A binder for this site on the MaoC-like domain-containing protein from the Parcubacteria group has to solve a mixed chemical problem. Loops and strands present aromatic rings, prolines and small residues among charged side chains, so covering the nonpolar surface risks burying polar groups without partners.

Target sequence: MRYHGRYFEEFTQGQEFSPPPFSISKREMEEFGRLTGDQNPLHTDAEFCRTEGLFRLPVVHGMATLSFAMGLADKAGVFRGTCLAFAGAQVRFLAPVYPGYALWAKLTVQEVVDLKDKPYGLVNFHLVVEDATKRVLEATLGILVARRAAALKMGKGPDDPAPPRTDMPMWGHAMTGDPT

Starting minibinder, 94 residues: NKEFDKEFDKYIKLFEKNQNSKGSINKEIFLKIILKLYKKFYGDSADSEKIKRRFSAYFDLKTKGKSEMSKATFAEILAAELAGILPDIELKNQ

The binder's helix 2 met target A132 and T133, helix 3 lay across target P21, A102 and W104, and helix 4 reached the target loops bearing R56 and Y101. Every structure and binding outcome here was computed rather than measured. Each step modified the best design so far, called the parent.

## Step 1: K50E, F55I, I85V

Binder K50 formed a salt bridge with target E130, F55 rested on target A102, W104 and A132, and I85 grazed target Y101. With these substitutions, predicted binding weakened. None of the new residues held a steady contact, and the binder shifted. Charge repulsion and loss of the aromatic ring were both plausible causes. The starting design remained the parent.

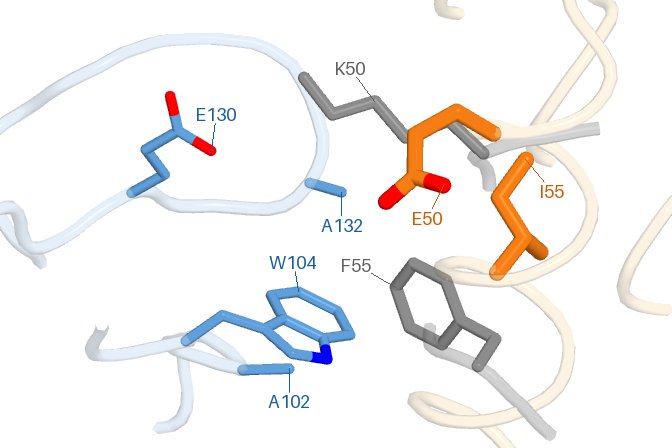
Binder F55I and K50E near target A102, W104, E130 and A132, with old side chains gray, new ones orange and target residues blue. Dashes in these pictures mark polar contacts in a single prediction; only those that persist from model to model count as bonds in the text.

## Step 2: K50R, R54L, F55V

Binder K50 and R54 both paired with target E130, while R54 and F55 lay against target W104. After these substitutions, the binder was predicted to bind far more loosely. No reliable pose emerged, perhaps because leucine and valine supplied neither the lost charge nor the broad ring.

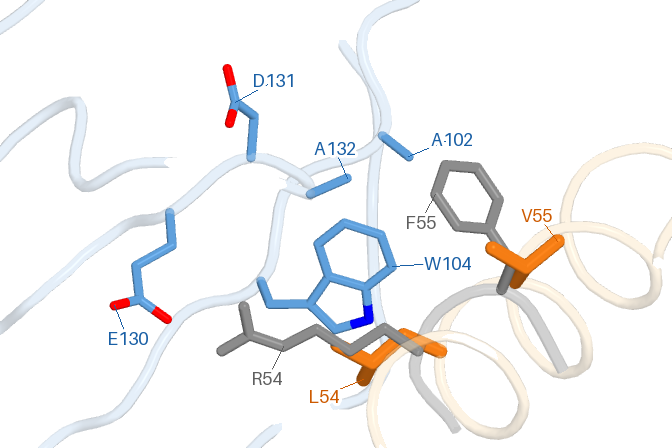
Binder R54L and F55V near target A102, W104 and E130.

## Step 3: Y42D, E81Y, P87E

Binder Y42 touched target T133, E81 engaged target Y101 and the A102 backbone, and P87 met target R56 and Y98. Relative to the parent, this was a much poorer predicted binder. It could not be placed with confidence. Two new carboxylates at packing positions may have been costly to strip of water.

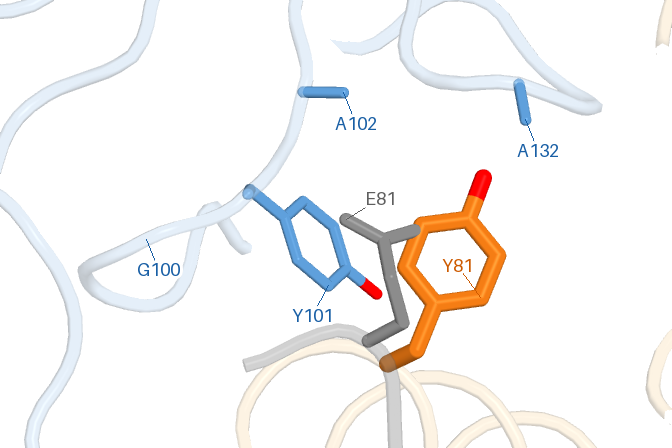
Binder E81Y near target G100, Y101 and A102.

## Step 4: N1D, R54M

Binder N1 brushed target R56, and R54 combined its salt bridge to target E130 with packing and a backbone hydrogen bond to target W104. In terms of predicted binding, the variant was inferior to the parent. D1 made no lasting contact. M54 kept both interactions with target W104 and reached A132, so the missing salt bridge was a likely cost.

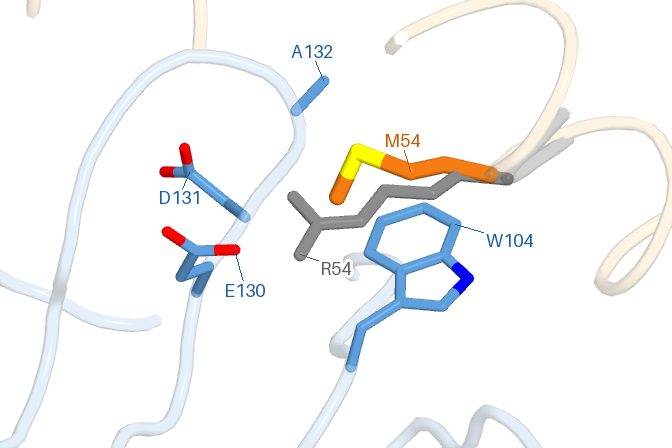
Binder R54M near target W104, E130 and A132.

## Step 5: A57V, I85T

Binder A57 sat against target P21, and I85 skimmed target Y101. With these substitutions, predicted binding weakened sharply. There was no dependable pose to explain why, although valine and threonine are both relatively poor helix formers.

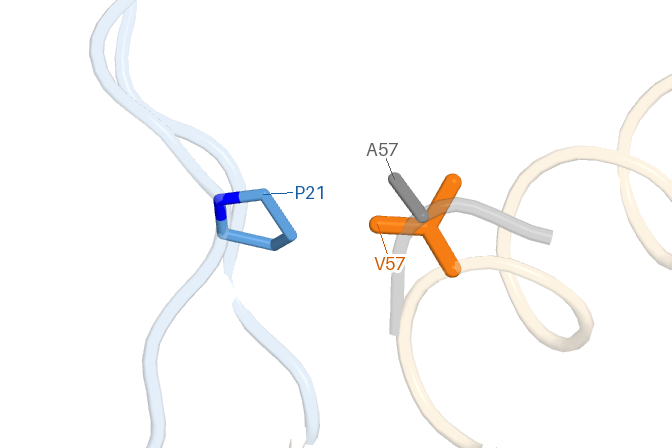
Binder A57V beside target P21.

## Step 6: I51L, R54I, Y58S

Binder I51 grazed target A132, and R54 spanned target W104 and E130. Binder Y58 covered target P21, S23 and A102, hydrogen bonding to S23 and the G100 backbone. After these substitutions, the binder was expected to bind much more loosely. Its placement became uncertain, probably because two long, central side chains had been shortened.

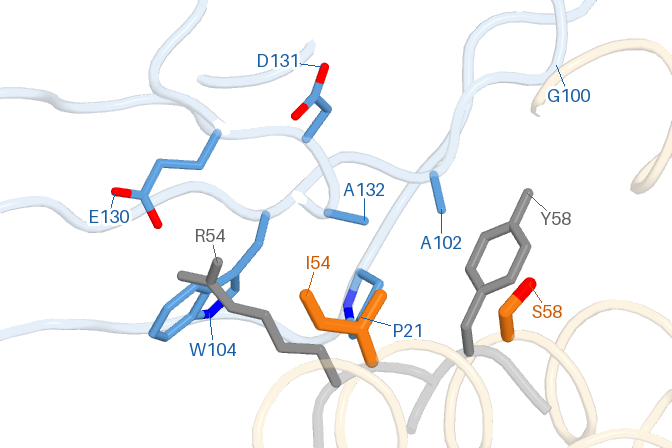
Binder R54I and Y58S near target P21, A102, W104 and E130.

## Step 7: Y38F, A83S

Binder Y38 lay on target A132 and T133, while A83 lightly touched target L57 and Y98. Relative to the parent, the variant was a roughly equivalent predicted binder and was not adopted. Both positions kept their contacts, suggesting that the ring sufficed at position 38. Binder Y58 lost its hydrogen bond to target G100 without evident cost.

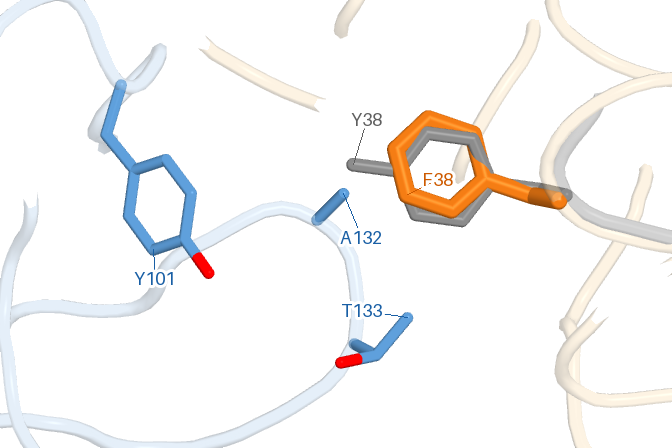
Binder Y38F near target Y101, A132 and T133.

## Step 8: F55Y, L61F, A80M

Binder F55 covered target A102, W104 and A132, L61 brushed target P21 and F22, and A80 abutted target G100. In terms of predicted binding, the variant was far inferior to the parent. No trustworthy pose resulted. Every side chain had grown, so crowding was a possible cause.

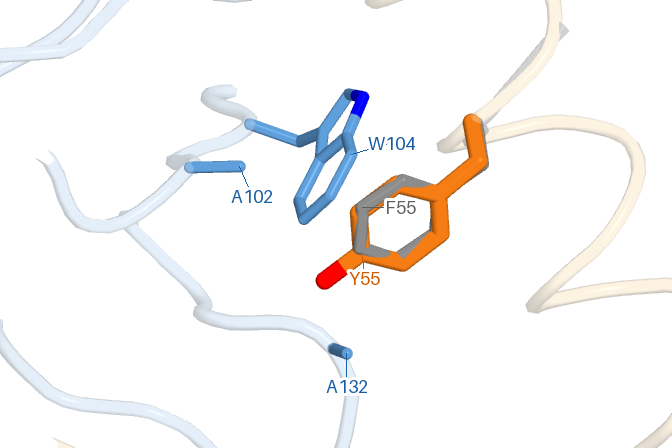
Binder F55Y, laid onto the parent's pose, near target A102, W104 and A132.

## Step 9: Y58T, L91F

Binder Y58 bridged target P21, S23 and A102, whereas L91 had no steady partner. With these substitutions, predicted binding fell steeply. The pose was unresolved, plausibly because threonine could match neither the surface nor the reach of tyrosine.

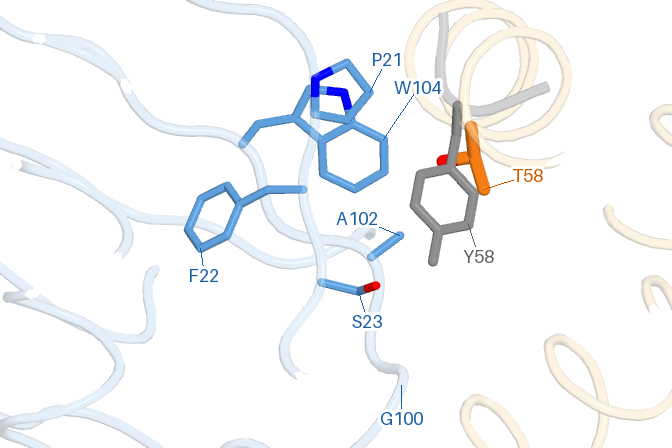
Binder Y58T near target P21, S23, G100 and A102.

## Step 10: L14E, R54H, Y58F

Binder L14 made no stable target contact, R54 paired with target E130, and Y58 hydrogen bonded to target S23 and G100. After these substitutions, modelled binding was far looser. H54 still engaged target W104 and F58 preserved the ring packing, but the salt bridge and the tyrosine's hydrogen bonds vanished. Packing alone seemed insufficient, although E14 might also have disturbed the binder's fold.

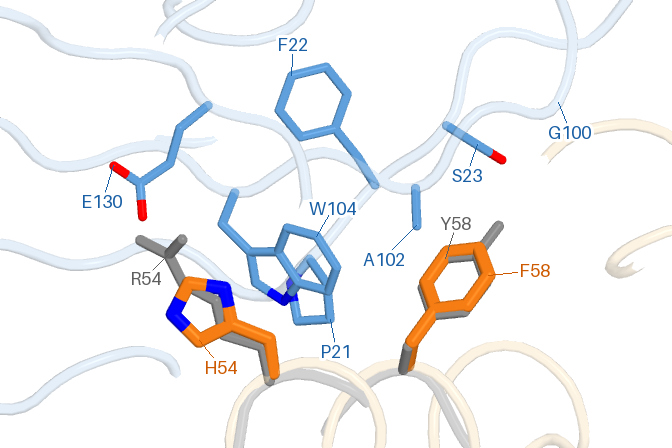
Binder Y58F and R54H near target P21, S23, W104 and E130.

## Step 11: L31A, L61V

Binder L31 had no steady target partner, and L61 only skimmed target P21 and F22. Relative to the parent, this was a better predicted binder, and it became the new parent. V61 settled against target P21, A31 stayed out of contact, and Y58 lost its bond to target G100. The shorter valine may have fitted the proline better, but an internal effect of A31 could not be excluded.

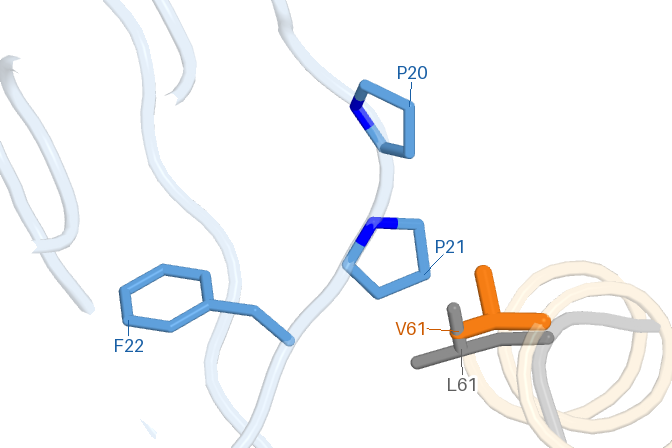
Binder L61V near target P20, P21 and F22.

## Step 12: R54F, Y58E

In the new parent, R54 held target W104 and E130, while Y58 contacted target P21, F22, S23 and A102. In terms of predicted binding, the variant was greatly inferior. It found no convincing pose. Phenylalanine could not form a salt bridge, and glutamate presumably suited the largely nonpolar patch poorly.

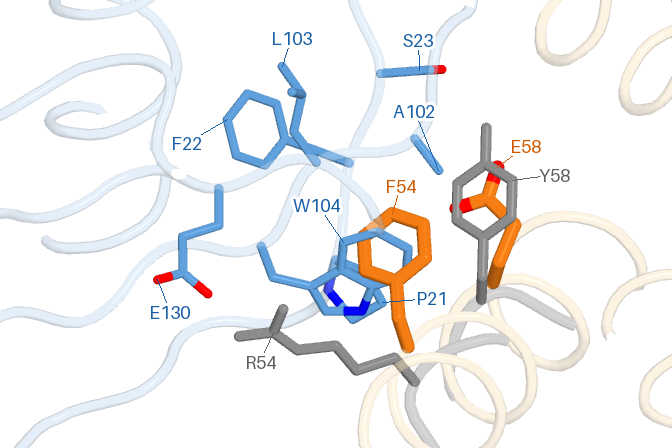
Binder R54F and Y58E, laid onto the parent's pose, near target P21, S23, W104 and E130.

## Step 13: R54V, G84L

Binder R54 engaged target W104 and E130, and G84 just reached target Y98 and Y101. With these substitutions, predicted binding weakened greatly. The binder had no clear placement. Valine lacked arginine's length and charge, and leucine may have crowded the target tyrosines.

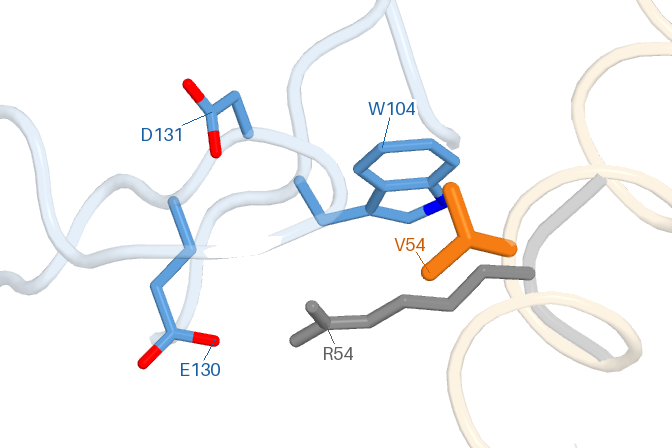
Binder R54V, laid onto the parent's pose, near target W104, E130 and D131.

## Step 14: A57Q, A80N, P87A

Binder A57 touched target P21, A80 met target G100, and P87 lay against target R56 and Y98. After these substitutions, the binder was predicted to bind more tightly and became the parent. Q57 added a hydrogen bond to target W104, N80 stayed on target G100, and A87 contacted target L57 and Y98. Binder E90 and L91 gained packing against target R56 and P96, respectively. Removing proline may have let helix 4 settle, and the new hydrogen bond may also have helped.

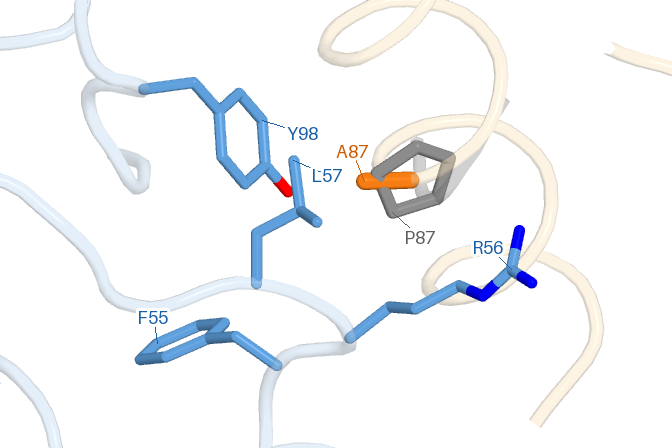
Binder P87A near target R56, L57 and Y98.

## Step 15: Y38F, K50L, Y58N

Binder Y38 now hydrogen bonded to target Y101, K50 paired with target E130, and Y58 covered target P21, S23 and A102. Relative to the parent, this was a far poorer predicted binder. F38 kept only its packing, L50 disengaged, and N58 scarcely reached the target. Binder D88 also lost its salt bridge to target K134. Since Y38F had been tolerated earlier, the other substitutions were likelier causes.

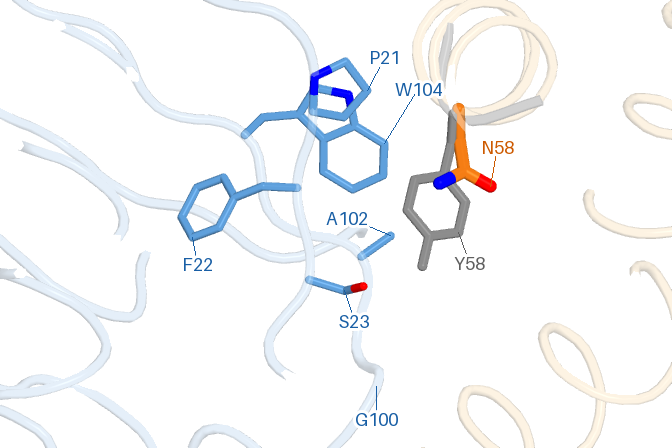
Binder Y58N near target P21, S23, A102 and W104.

## Step 16: R54L, G84F

Binder R54 linked target W104 and E130, while G84 grazed target Y98 and Y101. In terms of predicted binding, the variant fell far below the parent. F84 pressed against target Y98, Y101 and D131, but L54 kept only packing with target W104. The added surface apparently could not repay the lost salt bridge and backbone hydrogen bond, or was itself a poor fit.

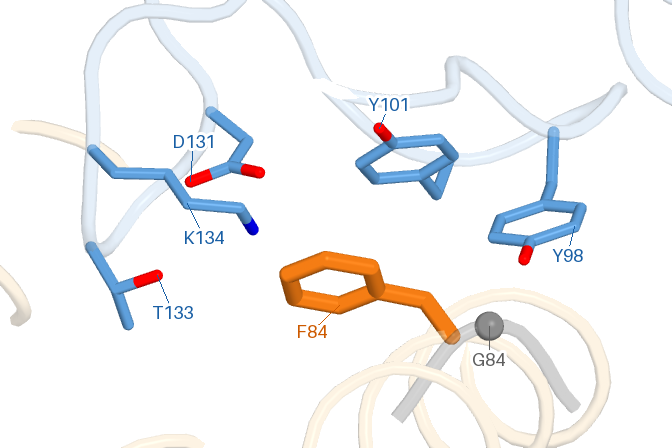
Binder G84F near target Y98, Y101 and D131.

## Step 17: E81Y, A87V, D88I

Binder E81 engaged target Y101 and A102, A87 touched target L57 and Y98, and D88 paired with target K134. With these substitutions, predicted binding dropped sharply. Y81 added a backbone hydrogen bond to target Y101, V87 met target R56 and L57, and I88 traded the salt bridge for packing against target Y98. Meanwhile, binder Y42 and F55 lost packing, and R54 lost its backbone bond to target W104. Helix 4 may have gained contacts at its neighbours' expense.

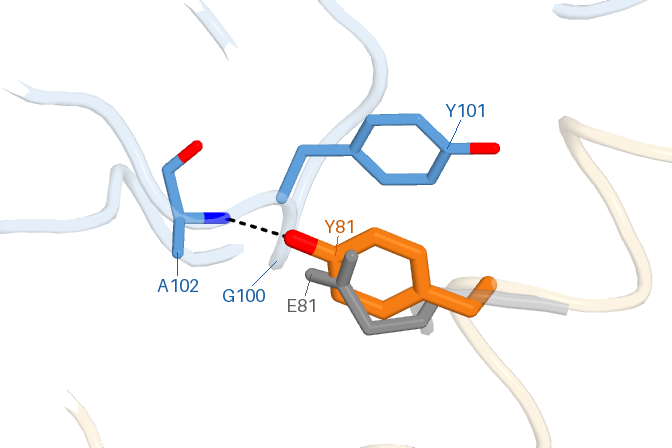
Binder E81Y beside target G100, Y101 and A102.

## Step 18: Q57A, N80A, E81L

Binder Q57 contacted target P21 and W104, N80 met target G100, and E81 engaged target Y101 and the A102 backbone. After these substitutions, the binder was predicted to bind about as before, and the parent was retained. Packing persisted, but the hydrogen bonds from Q57 and E81 disappeared. New backbone bonds from binder G84 and I85 to target Y101 may have compensated.

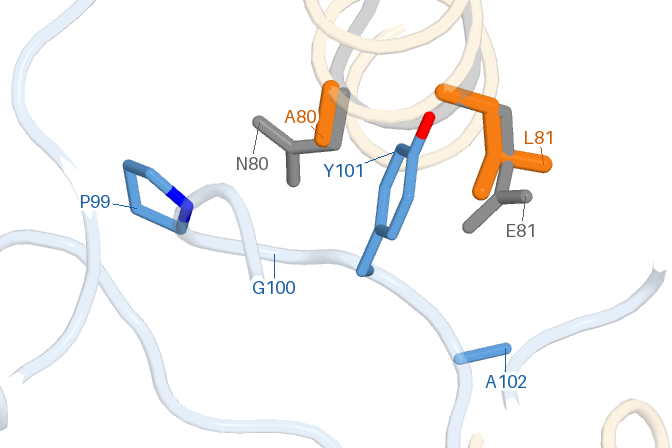
Binder E81L and N80A near target G100, Y101 and A102.

## The resulting design

The best design came from step 14 and carried L31A, A57Q, L61V, A80N and P87A. Its predicted binding was far better than that of the starting design, and its interface was modelled with confidence.

Final sequence: NKEFDKEFDKYIKLFEKNQNSKGSINKEIFAKIILKLYKKFYGDSADSEKIKRRFSQYFDVKTKGKSEMSKATFAEILANELAGILADIELKNQ

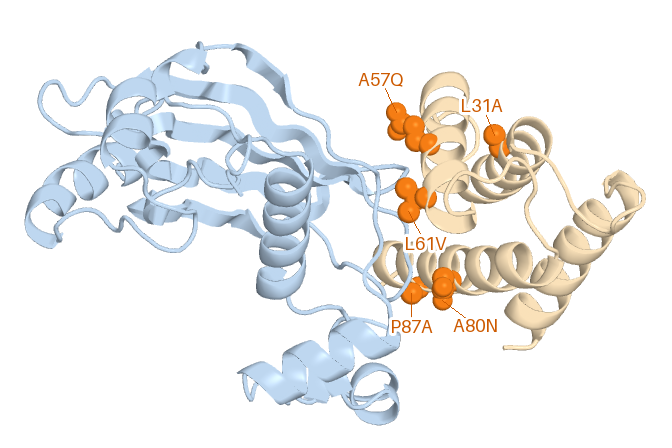
The final complex, with the target pale blue, the binder pale orange and side chains that differ from the start as orange spheres.

The predictions favored an interface centred on binder helix 3. Position 54 suited arginine, long enough to lie along target W104 and pair with E130, supported by a positive charge at binder position 50. Position 55 suited phenylalanine over target A102, W104 and A132. Position 58 suited tyrosine, with its ring on target P21 and its hydroxyl bonded to S23. Every variant altered at these positions fared worse, although none was a single substitution.

Around this core, the favored binder had an aromatic ring at 38, compact valine at 61, alanine at 87, and acids at 88 and 90 facing target K134 and R56. Side-chain hydrogen bonds from binder positions 57 and 81 appeared replaceable. The predictions argued against removing the core's rings or charges, and against relying on bulkier side chains in helix 4 to make up for them.